The target was the circadian clock oscillator protein KaiA from Cyanophyceae.

Target sequence: MRTADRQALLQQLKLDYSHILINYFTPDAPSPEKIDKFINALFCANIPVPQIIEMHMELIDEFSVQLKLEGLSDDTLLDYRLTLIDILAHLCELYRRSVPK

Starting antibody Fv, numbered sequentially along each chain: VH: DVQLQESGPSLVKPSQTLSLTCSVTGDFIGILLWSWIRKFPGNRLEYMGYVNRKGKPNYNPSLKSRISITRDTSKNQYYLDLNSVTTEDTATYYCANPILGYWGQGTLVTVSA VL: DIVLTQSPATLSVTPGNSVSLSCRASQSVEKYLHWYQQKSHESPRLLIKAATTRVSGIPSRFSGSGSGTDFTLSINSVETEDFGMYFCQQLYTKHLTFGGGTKLEIK

Folding the sequences together gives this model.
């Protein structure tokens, strides 16, 4: 994959993840199907787990002041960490299934 | 790159409601708060309030009896309603996210009999 | 409300010289302070976020310093395009407030 094409893919994945992250613990939570589609996109694109964590931290930094103003609390930060953990757990299960027995 | 554009009347009579629309286009990833800000003659800026992505507003206490900020996500628009205006509400109104540095072009609204 | 007091109200400078603009907060806002530029008939332009971080695309002659209650915007070698209004803005509380502004004008 060309460097420019990979950057475009990473930016699209970051957009998709931002929508999952923002909505996960709200009434507009993404469907299981939408989450699965995102996880498969990460897997098929062979995105390294450290890069997923970097994407998450970049989004948190971009949101940080707005989140603070909304009454940021330990529970709010926990919600975003739990979302990341859930994404990583699903991805980890997908990798487990792909390993020859 | 995100673009914000205000629309609405430029002249409103005292005691009426000032109603403005902000149209949001482009990539607005990371915008969680949709704000209205006004600039009075004499260059004083006042943060009026915001509405968040769940539709919950937060208003400047000095305006909270008169202000409503609402959002229509299906149209990528959000709105300002300011009730019972007086000539002291004459200002340039901006839709903005001042935290991220996104501002519309501004629209001058004059309140005059 | 957190009051931001900017000084001086007007600053006259010859292009090529350097200036410093002051913003003082009525209580600590930590690093939650932005600097804006607004030229006549334009929308505000974010220059410095979080007291010290220059926004992408902003010339290196602009810099911010300070934390807590005392903040400074520095412009090294002022250019003719820099004349206009400068505002500080606190984002420490959700009732965001702006300073009264400093007008930078040609001497």
């Amino acid at each position: 994959m060309r460097t420019a094409d990979r950057q475009a893919l990473l930016q699209q994945l970051k957009l998709d993840y931002s929508h999952i992250l923002i909505n996960y613990f709200t009434p507009d939570a993404p469907s299981p199907e939408k989450i699965d589609k995102f996880i498969n996109a990460l897997f098929c694109a062979n995105i390294p787990v450290p890069q997923i964590i970097e994407m998450h931290m970049e989004l948190i930094d971009e949101f940080s002041v707005q989140l603070k103003l909304e009454g940021l609390s330990d529970d709010t930060l926990l919600d975003y960490r739990l979302t990341l953990i859930d994404i990583l757990a699903h991805l980890c299960e997908l990798y487990r299934r792909s390993v020859p027995k | 790159d995100v673009q914000l554009q205000e629309s609405g009347p430029s002249l409103v009579k005292p005691s009426q409601t000032l109603s403005l629309t902000c149209s949001v286009t482009g990539d607005f990833i990371g915008i969680l708060l949709w704000s209205w800000i006004r600039k009075f003659p004499g260059n004083r800026l006042e943060y009026m309030g915001y509405v968040n992505r769940k539709g919950k507003p937060n208003y400047n206490p000095s305006l909270k009896s008169r202000i409503s900020i609402t959002r229509d996500t299906s149209k990528n628009q959000y709105y300002l309603d300011l009730n019972s205006v007086t000539t002291e509400d004459t200002a340039t109104y901006y839709c903005a996210n001042p935290i991220l540095g996104y501002w519309g072009q501004g629209t001058l609204v004059t309140v005059s009999a | 409300d957190i009051v931001l007091t900017q000084s001086p109200a007007t600053l006259s400078v010859t292009p090529g010289n350097s200036v410093s603009l002051s913003c003082r907060a009525s209580q600590s806002v930590e690093k939650y302070l932005h600097w804006y530029q607004q030229k006549s008939h334009e929308s505000p332009r974010l220059l410095i976020k979080a007291a010290t971080t220059r926004v992408s695309g902003i010339p290196s002659r602009f810099s911010g310093s300070g934390s807590g209650t005392d903040f400074t915007l520095s412009i090294n070698s002022v250019e003719t395009e820099d004349f206009g209004m400068y505002f500080c803005q606190q984002l420490y509380t959700k009732h965001l407030t702006f300073g009264g502004g400093t007008k930078l004008e040609i001497k």

All structures and binding effects below were computed, and only experiments could confirm them.

The first mutant changed heavy-chain Ile29, which lay against target Leu15 and Ser18, to Val. It was predicted to bind worse than the starting design, which remained the parent sequence. No reliable pose emerged, so poorer reach by the shorter side chain was only a possible explanation.

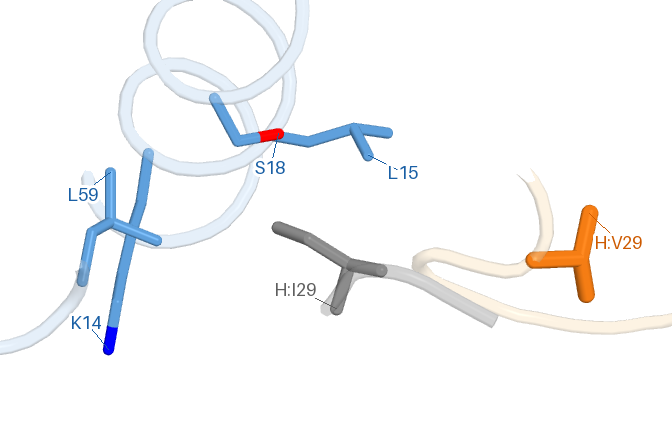
Heavy-chain Ile29 to Val, overlaid on the parent pose, with the old side chain gray, the new one orange, and target Lys14, Leu15, Ser18 and Leu59 blue. In every panel, a dashed line is a polar contact in that particular model; a bond that most other predictions lack is treated as absent in the text.

The next mutant combined heavy-chain Leu32 to Lys and Lys56 to Glu. Leu32 had touched target Phe63, Gln66 and Leu67, with a backbone hydrogen bond to Gln66, while Lys56 had no steady contact. The pair was predicted to bind better and became the parent sequence. Lys32 kept only the Phe63 contact, and the pose shifted, bringing heavy-chain Ile31 against target Ser18, His19 and Ile22 as heavy-chain Ile29 left Ser18. This reseating of the loop may have supplied the gain, though neither change could be credited alone.

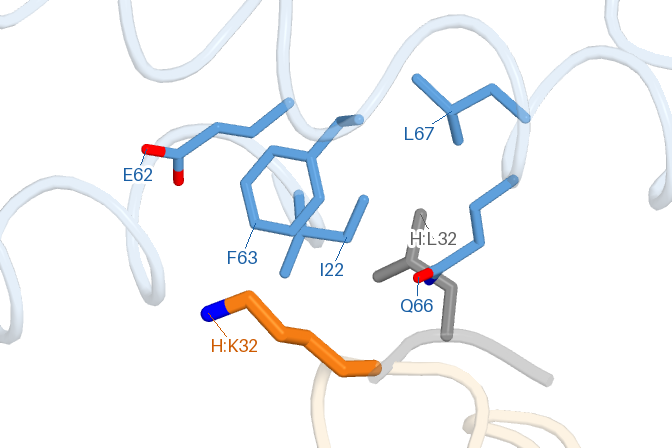
Heavy-chain Leu32 to Lys, with target Ile22, Glu62, Phe63, Gln66 and Leu67.

Heavy-chain Ile99 to Glu was then paired with light-chain Lys94 to Leu. Ile99 had rested on target Val65 and Gln66, and Lys94 on target Leu69. Predicted binding was worse, and both changes were dropped. Leu94 still met Leu69, but Glu99 held only Val65. A carboxylate beside that nonpolar residue and near target Glu62 was a plausible cost, although the light-chain change could also have contributed.

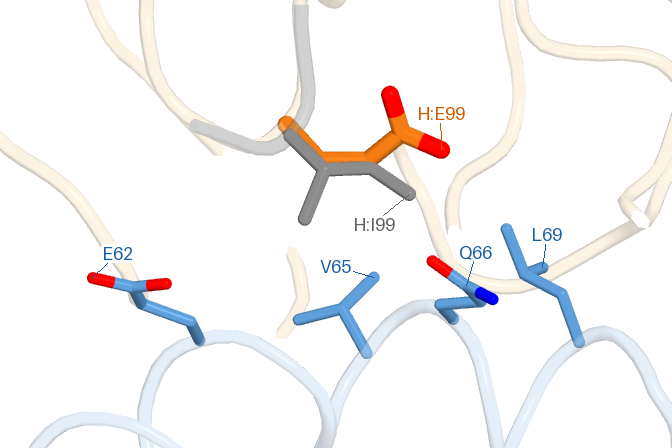
Heavy-chain Ile99 to Glu, with target Glu62, Val65, Gln66 and Leu69.

Light-chain Tyr32, which leaned on target Val65 and Lys68, was changed to Asn. This mutant was predicted to bind about as well as the parent sequence, which was kept. Asn32 only grazed Lys68, and light-chain Tyr92 lost its packing and backbone hydrogen bond to that lysine. These contacts apparently added little on balance.

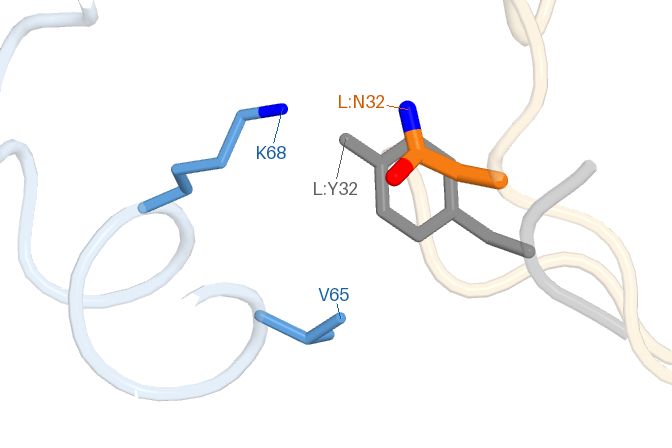
Light-chain Tyr32 to Asn, beside target Val65 and Lys68.

Heavy-chain Leu33 to Glu came together with light-chain Tyr32 to Leu and Lys49 to Asn. Leu33 had packed against target Gln66 and made a backbone hydrogen bond to it, Tyr32 had touched target Val65 and Lys68, and the framework residue Lys49 had formed a salt bridge with target Asp61. The combination was predicted to bind far worse and was discarded. Its pose was too uncertain to read. Burying a charge at position 33 or removing the salt bridge could each have been costly, but their effects could not be separated.

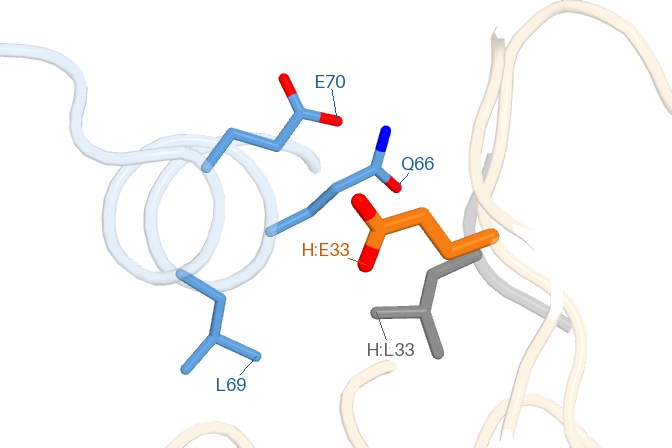
Heavy-chain Leu33 to Glu, overlaid on the parent pose, with target Gln66, Leu69 and Glu70.

In CDR-H3, heavy-chain Leu100 to Pro replaced a side chain that sat against target Glu62. The prediction was for worse binding, so Leu stayed. Pro100 still touched Glu62, and heavy-chain Lys32 even gained a salt bridge to it, so the contacts did not explain the loss. Proline's rigid backbone, which lacks an amide hydrogen, may have suited the loop poorly.

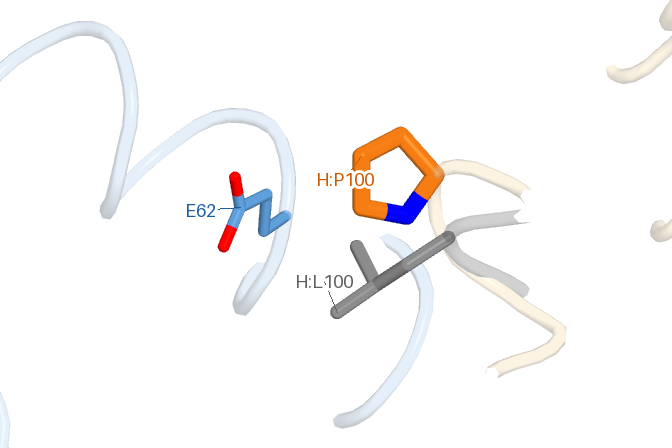
Heavy-chain Leu100 to Pro, beside target Glu62.

The same heavy-chain Leu100, against target Glu62, was next changed to Asn. This mutant was predicted to bind better and was carried forward. Asn100 kept the packing and added a hydrogen bond to the Glu62 backbone, while heavy-chain Lys32 formed a salt bridge with Glu62. Since that bridge had also appeared with proline, the likelier benefit was the amide, which could satisfy a backbone carbonyl as leucine's side chain could not.

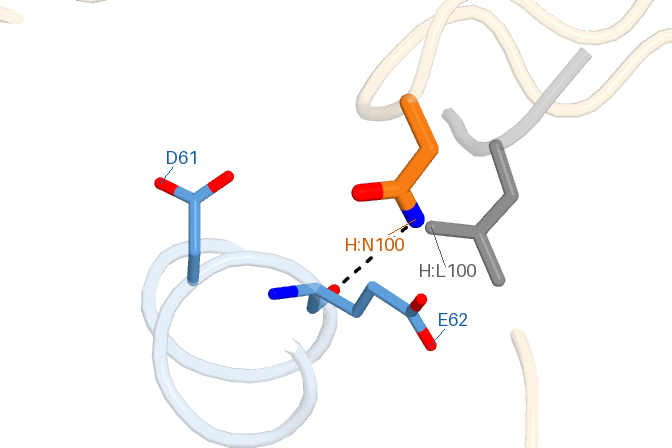
Heavy-chain Leu100 to Asn, with target Asp61 and Glu62.

Heavy-chain Phe28, in contact with target His19, was changed to Leu. Predicted binding was essentially unchanged, and Phe was retained. Leu28 reached both target Leu15 and His19, suggesting that a sizeable aliphatic side chain could stand in for the ring.

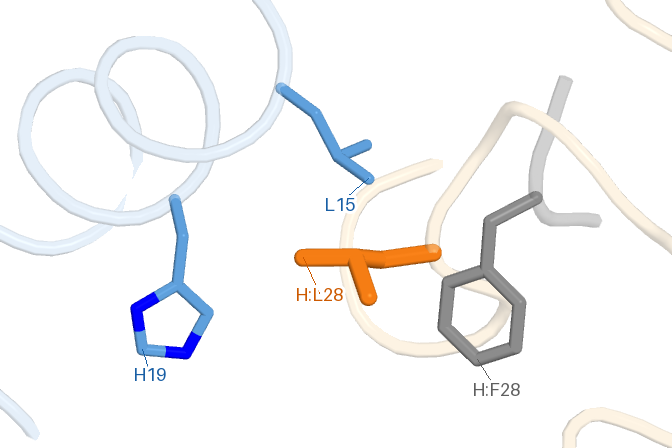
Heavy-chain Phe28 to Leu, with target Leu15 and His19.

Heavy-chain Gly30 to Asp added a side chain where there had been no lasting target contact. Better binding was predicted, and this became the parent sequence. Asp30 itself only brushed target His19, but heavy-chain Phe28 gained contact with target Leu15. At target Glu70, heavy-chain Leu33 gained packing and Tyr50 a hydrogen bond, while heavy-chain Arg53 lost its salt bridge. Leu33 also lost its backbone hydrogen bond to target Gln66. The benefit seemed indirect, perhaps because replacing a flexible glycine settled the loop differently.

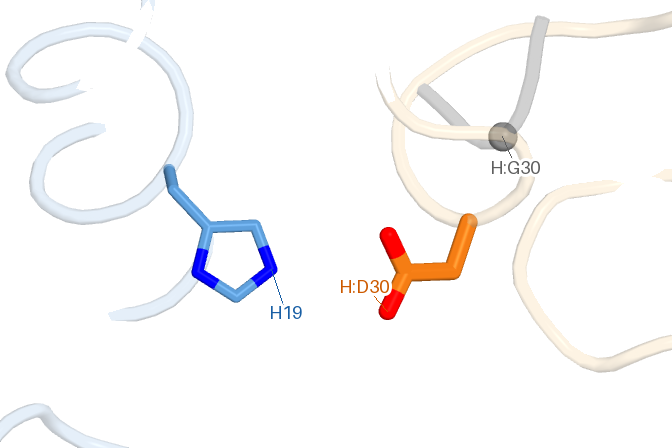
Heavy-chain Gly30 to Asp, beside target His19.

Light-chain Leu91, which covered target Val65, was changed to Asn. The mutant was predicted to bind far worse and was set aside. Asn91 made only glancing contact with target Val65, Lys68 and Leu69. Heavy-chain Ile31 and Lys32 also came off target Phe63, and heavy-chain Asn100 lost its hydrogen bond to target Glu62. The nonpolar fit of leucine against valine had probably helped seat both chains, a role that a polar amide could not fill.

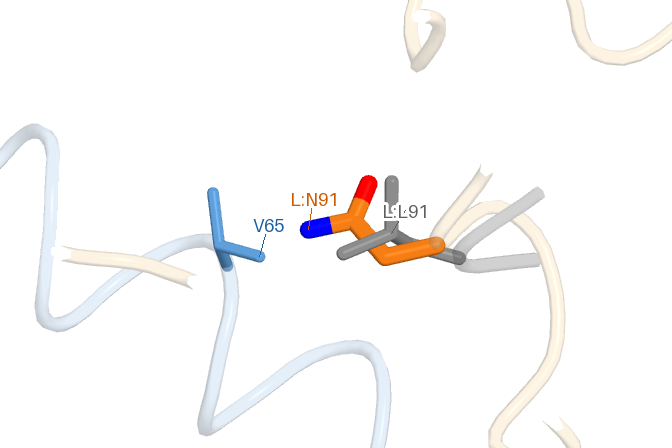
Light-chain Leu91 to Asn, beside target Val65.

Heavy-chain Gly26 to His altered a residue that only skimmed target Leu15. Binding was predicted to stay about level, and the change was not kept. His26 touched Leu15 just as lightly, although heavy-chain Asp30 gained a hydrogen bond to target His19. The position seemed too peripheral for the added bulk to matter.

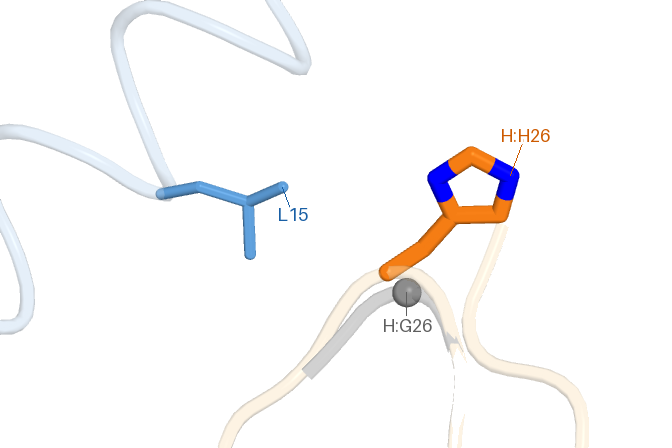
Heavy-chain Gly26 to His, beside target Leu15.

Heavy-chain Phe28 to Leu returned, now with light-chain Tyr32 to Lys. Phe28 had lain on target Leu15 and His19, and Tyr32 on target Val65 and Lys68. This mutant was predicted to bind worse, leaving the parent sequence in place. Leu28 touched only His19, Lys32 put a positive charge near target Lys68, and light-chain Tyr92 lost its packing on that residue. Repulsion between the lysines was the likelier cause, since Leu28 alone had been neutral, albeit in an earlier parent sequence.

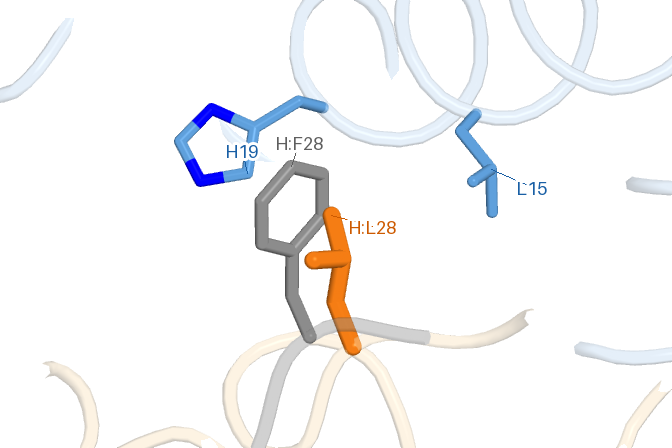
Heavy-chain Phe28 to Leu, shown with target Leu15 and His19.

Another mutant joined heavy-chain Phe28 to Tyr, Ile29 to Val and Ile99 to Ser. Phe28 had touched target Leu15 and His19, Ile29 by then had no steady contact, and Ile99 had touched target Val65 and Gln66. It was predicted to bind better, and all three changes entered the parent sequence. Tyr28 kept the ring's contacts, Val29 stayed off the target, and Ser99 retained Val65. Heavy-chain Asp30 now packed against and hydrogen-bonded to His19, and heavy-chain Leu33 regained its backbone bond to Gln66. These gains may have outweighed the packing lost by light-chain Tyr32 and Leu96, but no single change could be credited. Val29 was perhaps tolerated this time because the position no longer met the target.

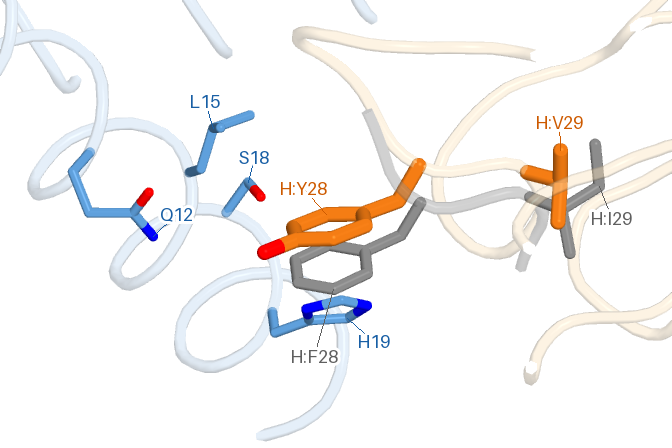
Heavy-chain Phe28 to Tyr and Ile29 to Val, with target Gln12, Leu15, Ser18 and His19.

Light-chain Leu96, in faint contact with target Leu69, was changed to Ile. No real difference in binding was predicted, and Leu remained. Ile96 met Leu69 just as faintly, so the branching of this side chain appeared unimportant.

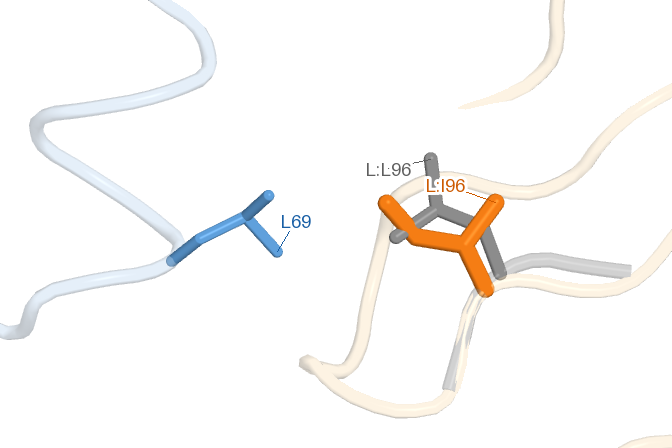
Light-chain Leu96 to Ile, beside target Leu69.

Heavy-chain Ile31 to Leu changed a residue that sat on target His19 and Ile22 and made a backbone hydrogen bond to target Gln66. The mutant was predicted to bind much like the parent sequence and was not adopted. Leu31 preserved these interactions and added target Ser18. Either hydrophobic isomer seemed to fit, and the backbone bond survived the swap.

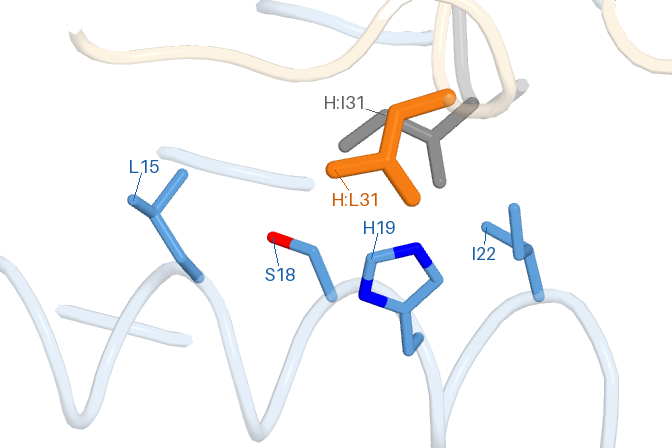
Heavy-chain Ile31 to Leu, with target Leu15, Ser18, His19 and Ile22.

Heavy-chain Tyr50, which lay against target Glu70 and hydrogen-bonded to it, was changed to Lys. Worse binding was predicted, so Tyr was kept. Despite its opposite charge, Lys50 formed no salt bridge with Glu70 and merely grazed target Leu69. The rigid ring probably held its hydroxyl in a place that a flexible lysine did not occupy.

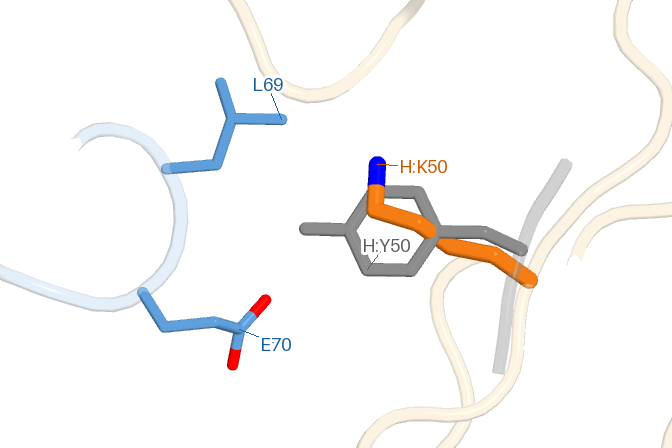
Heavy-chain Tyr50 to Lys, with target Leu69 and Glu70.

Heavy-chain Tyr28, resting on target Leu15 and His19, was changed to Pro. This mutant was predicted to bind far worse and was dropped. Pro28 kept only His19, and heavy-chain Asp30 lost its hydrogen bond and packing there. Heavy-chain Asp27 no longer sat near the like charge of target Glu62, but any relief was apparently insufficient. Proline likely both removed useful surface and distorted the loop.

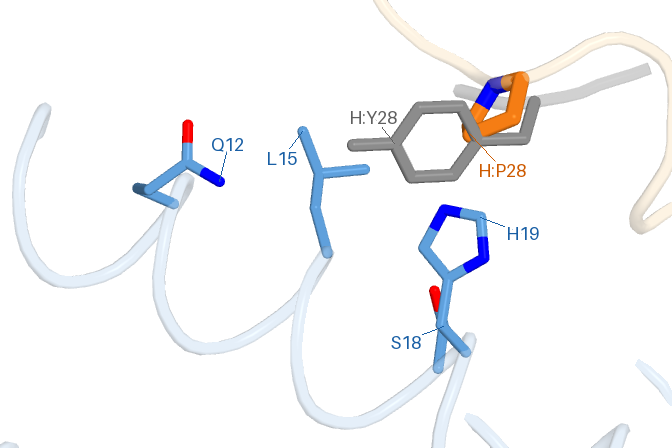
Heavy-chain Tyr28 to Pro, with target Gln12, Leu15, Ser18 and His19.

The best design overall carried heavy-chain Phe28 to Tyr, Ile29 to Val, Gly30 to Asp, Leu32 to Lys, Lys56 to Glu, Ile99 to Ser and Leu100 to Asn, with the light chain unchanged. It was predicted to bind far better than the starting design, and its interface was modelled with confidence.

Final sequence: VH: DVQLQESGPSLVKPSQTLSLTCSVTGDYVDIKLWSWIRKFPGNRLEYMGYVNRKGEPNYNPSLKSRISITRDTSKNQYYLDLNSVTTEDTATYYCANPSNGYWGQGTLVTVSA VL: DIVLTQSPATLSVTPGNSVSLSCRASQSVEKYLHWYQQKSHESPRLLIKAATTRVSGIPSRFSGSGSGTDFTLSINSVETEDFGMYFCQQLYTKHLTFGGGTKLEIK

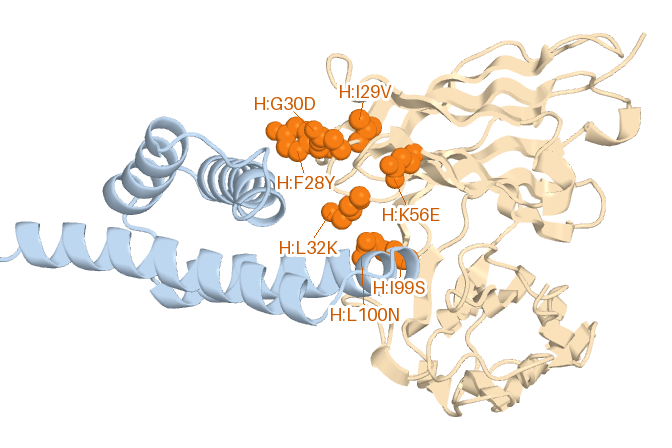
The whole final complex, with the target pale blue, the binder pale orange, and side chains that differ from the start as orange spheres.

Taken together, the predictions favored a binder that spanned two helical stretches of KaiA. Along target Leu15, His19 and Ile22, they favored a large hydrophobic or aromatic residue at heavy-chain 28, Asp over Gly at heavy-chain 30, and Ile or Leu at heavy-chain 31. Along target Asp61 to Glu70, they favored nonpolar light-chain Leu91 on Val65, with well-placed hydrogen bonds from heavy-chain Asn100 to the Glu62 backbone and from heavy-chain Tyr50 to Glu70. The best design also held target Gln66 through backbone hydrogen bonds from heavy-chain Ile31 and Leu33, and paired heavy-chain Lys32 and light-chain Lys49 with target Glu62 and Asp61, respectively, though these contributions were never isolated. The substitutions tried at heavy-chain 26 and light-chain 96 mattered little.

The predictions disfavored proline at heavy-chain 28 or 100, a polar amide at light-chain 91, and lysine at heavy-chain 50. On the weaker evidence of combined changes, they also argued against acidic residues at heavy-chain 33 or 99 and a positive charge at light-chain 32, next to target Lys68.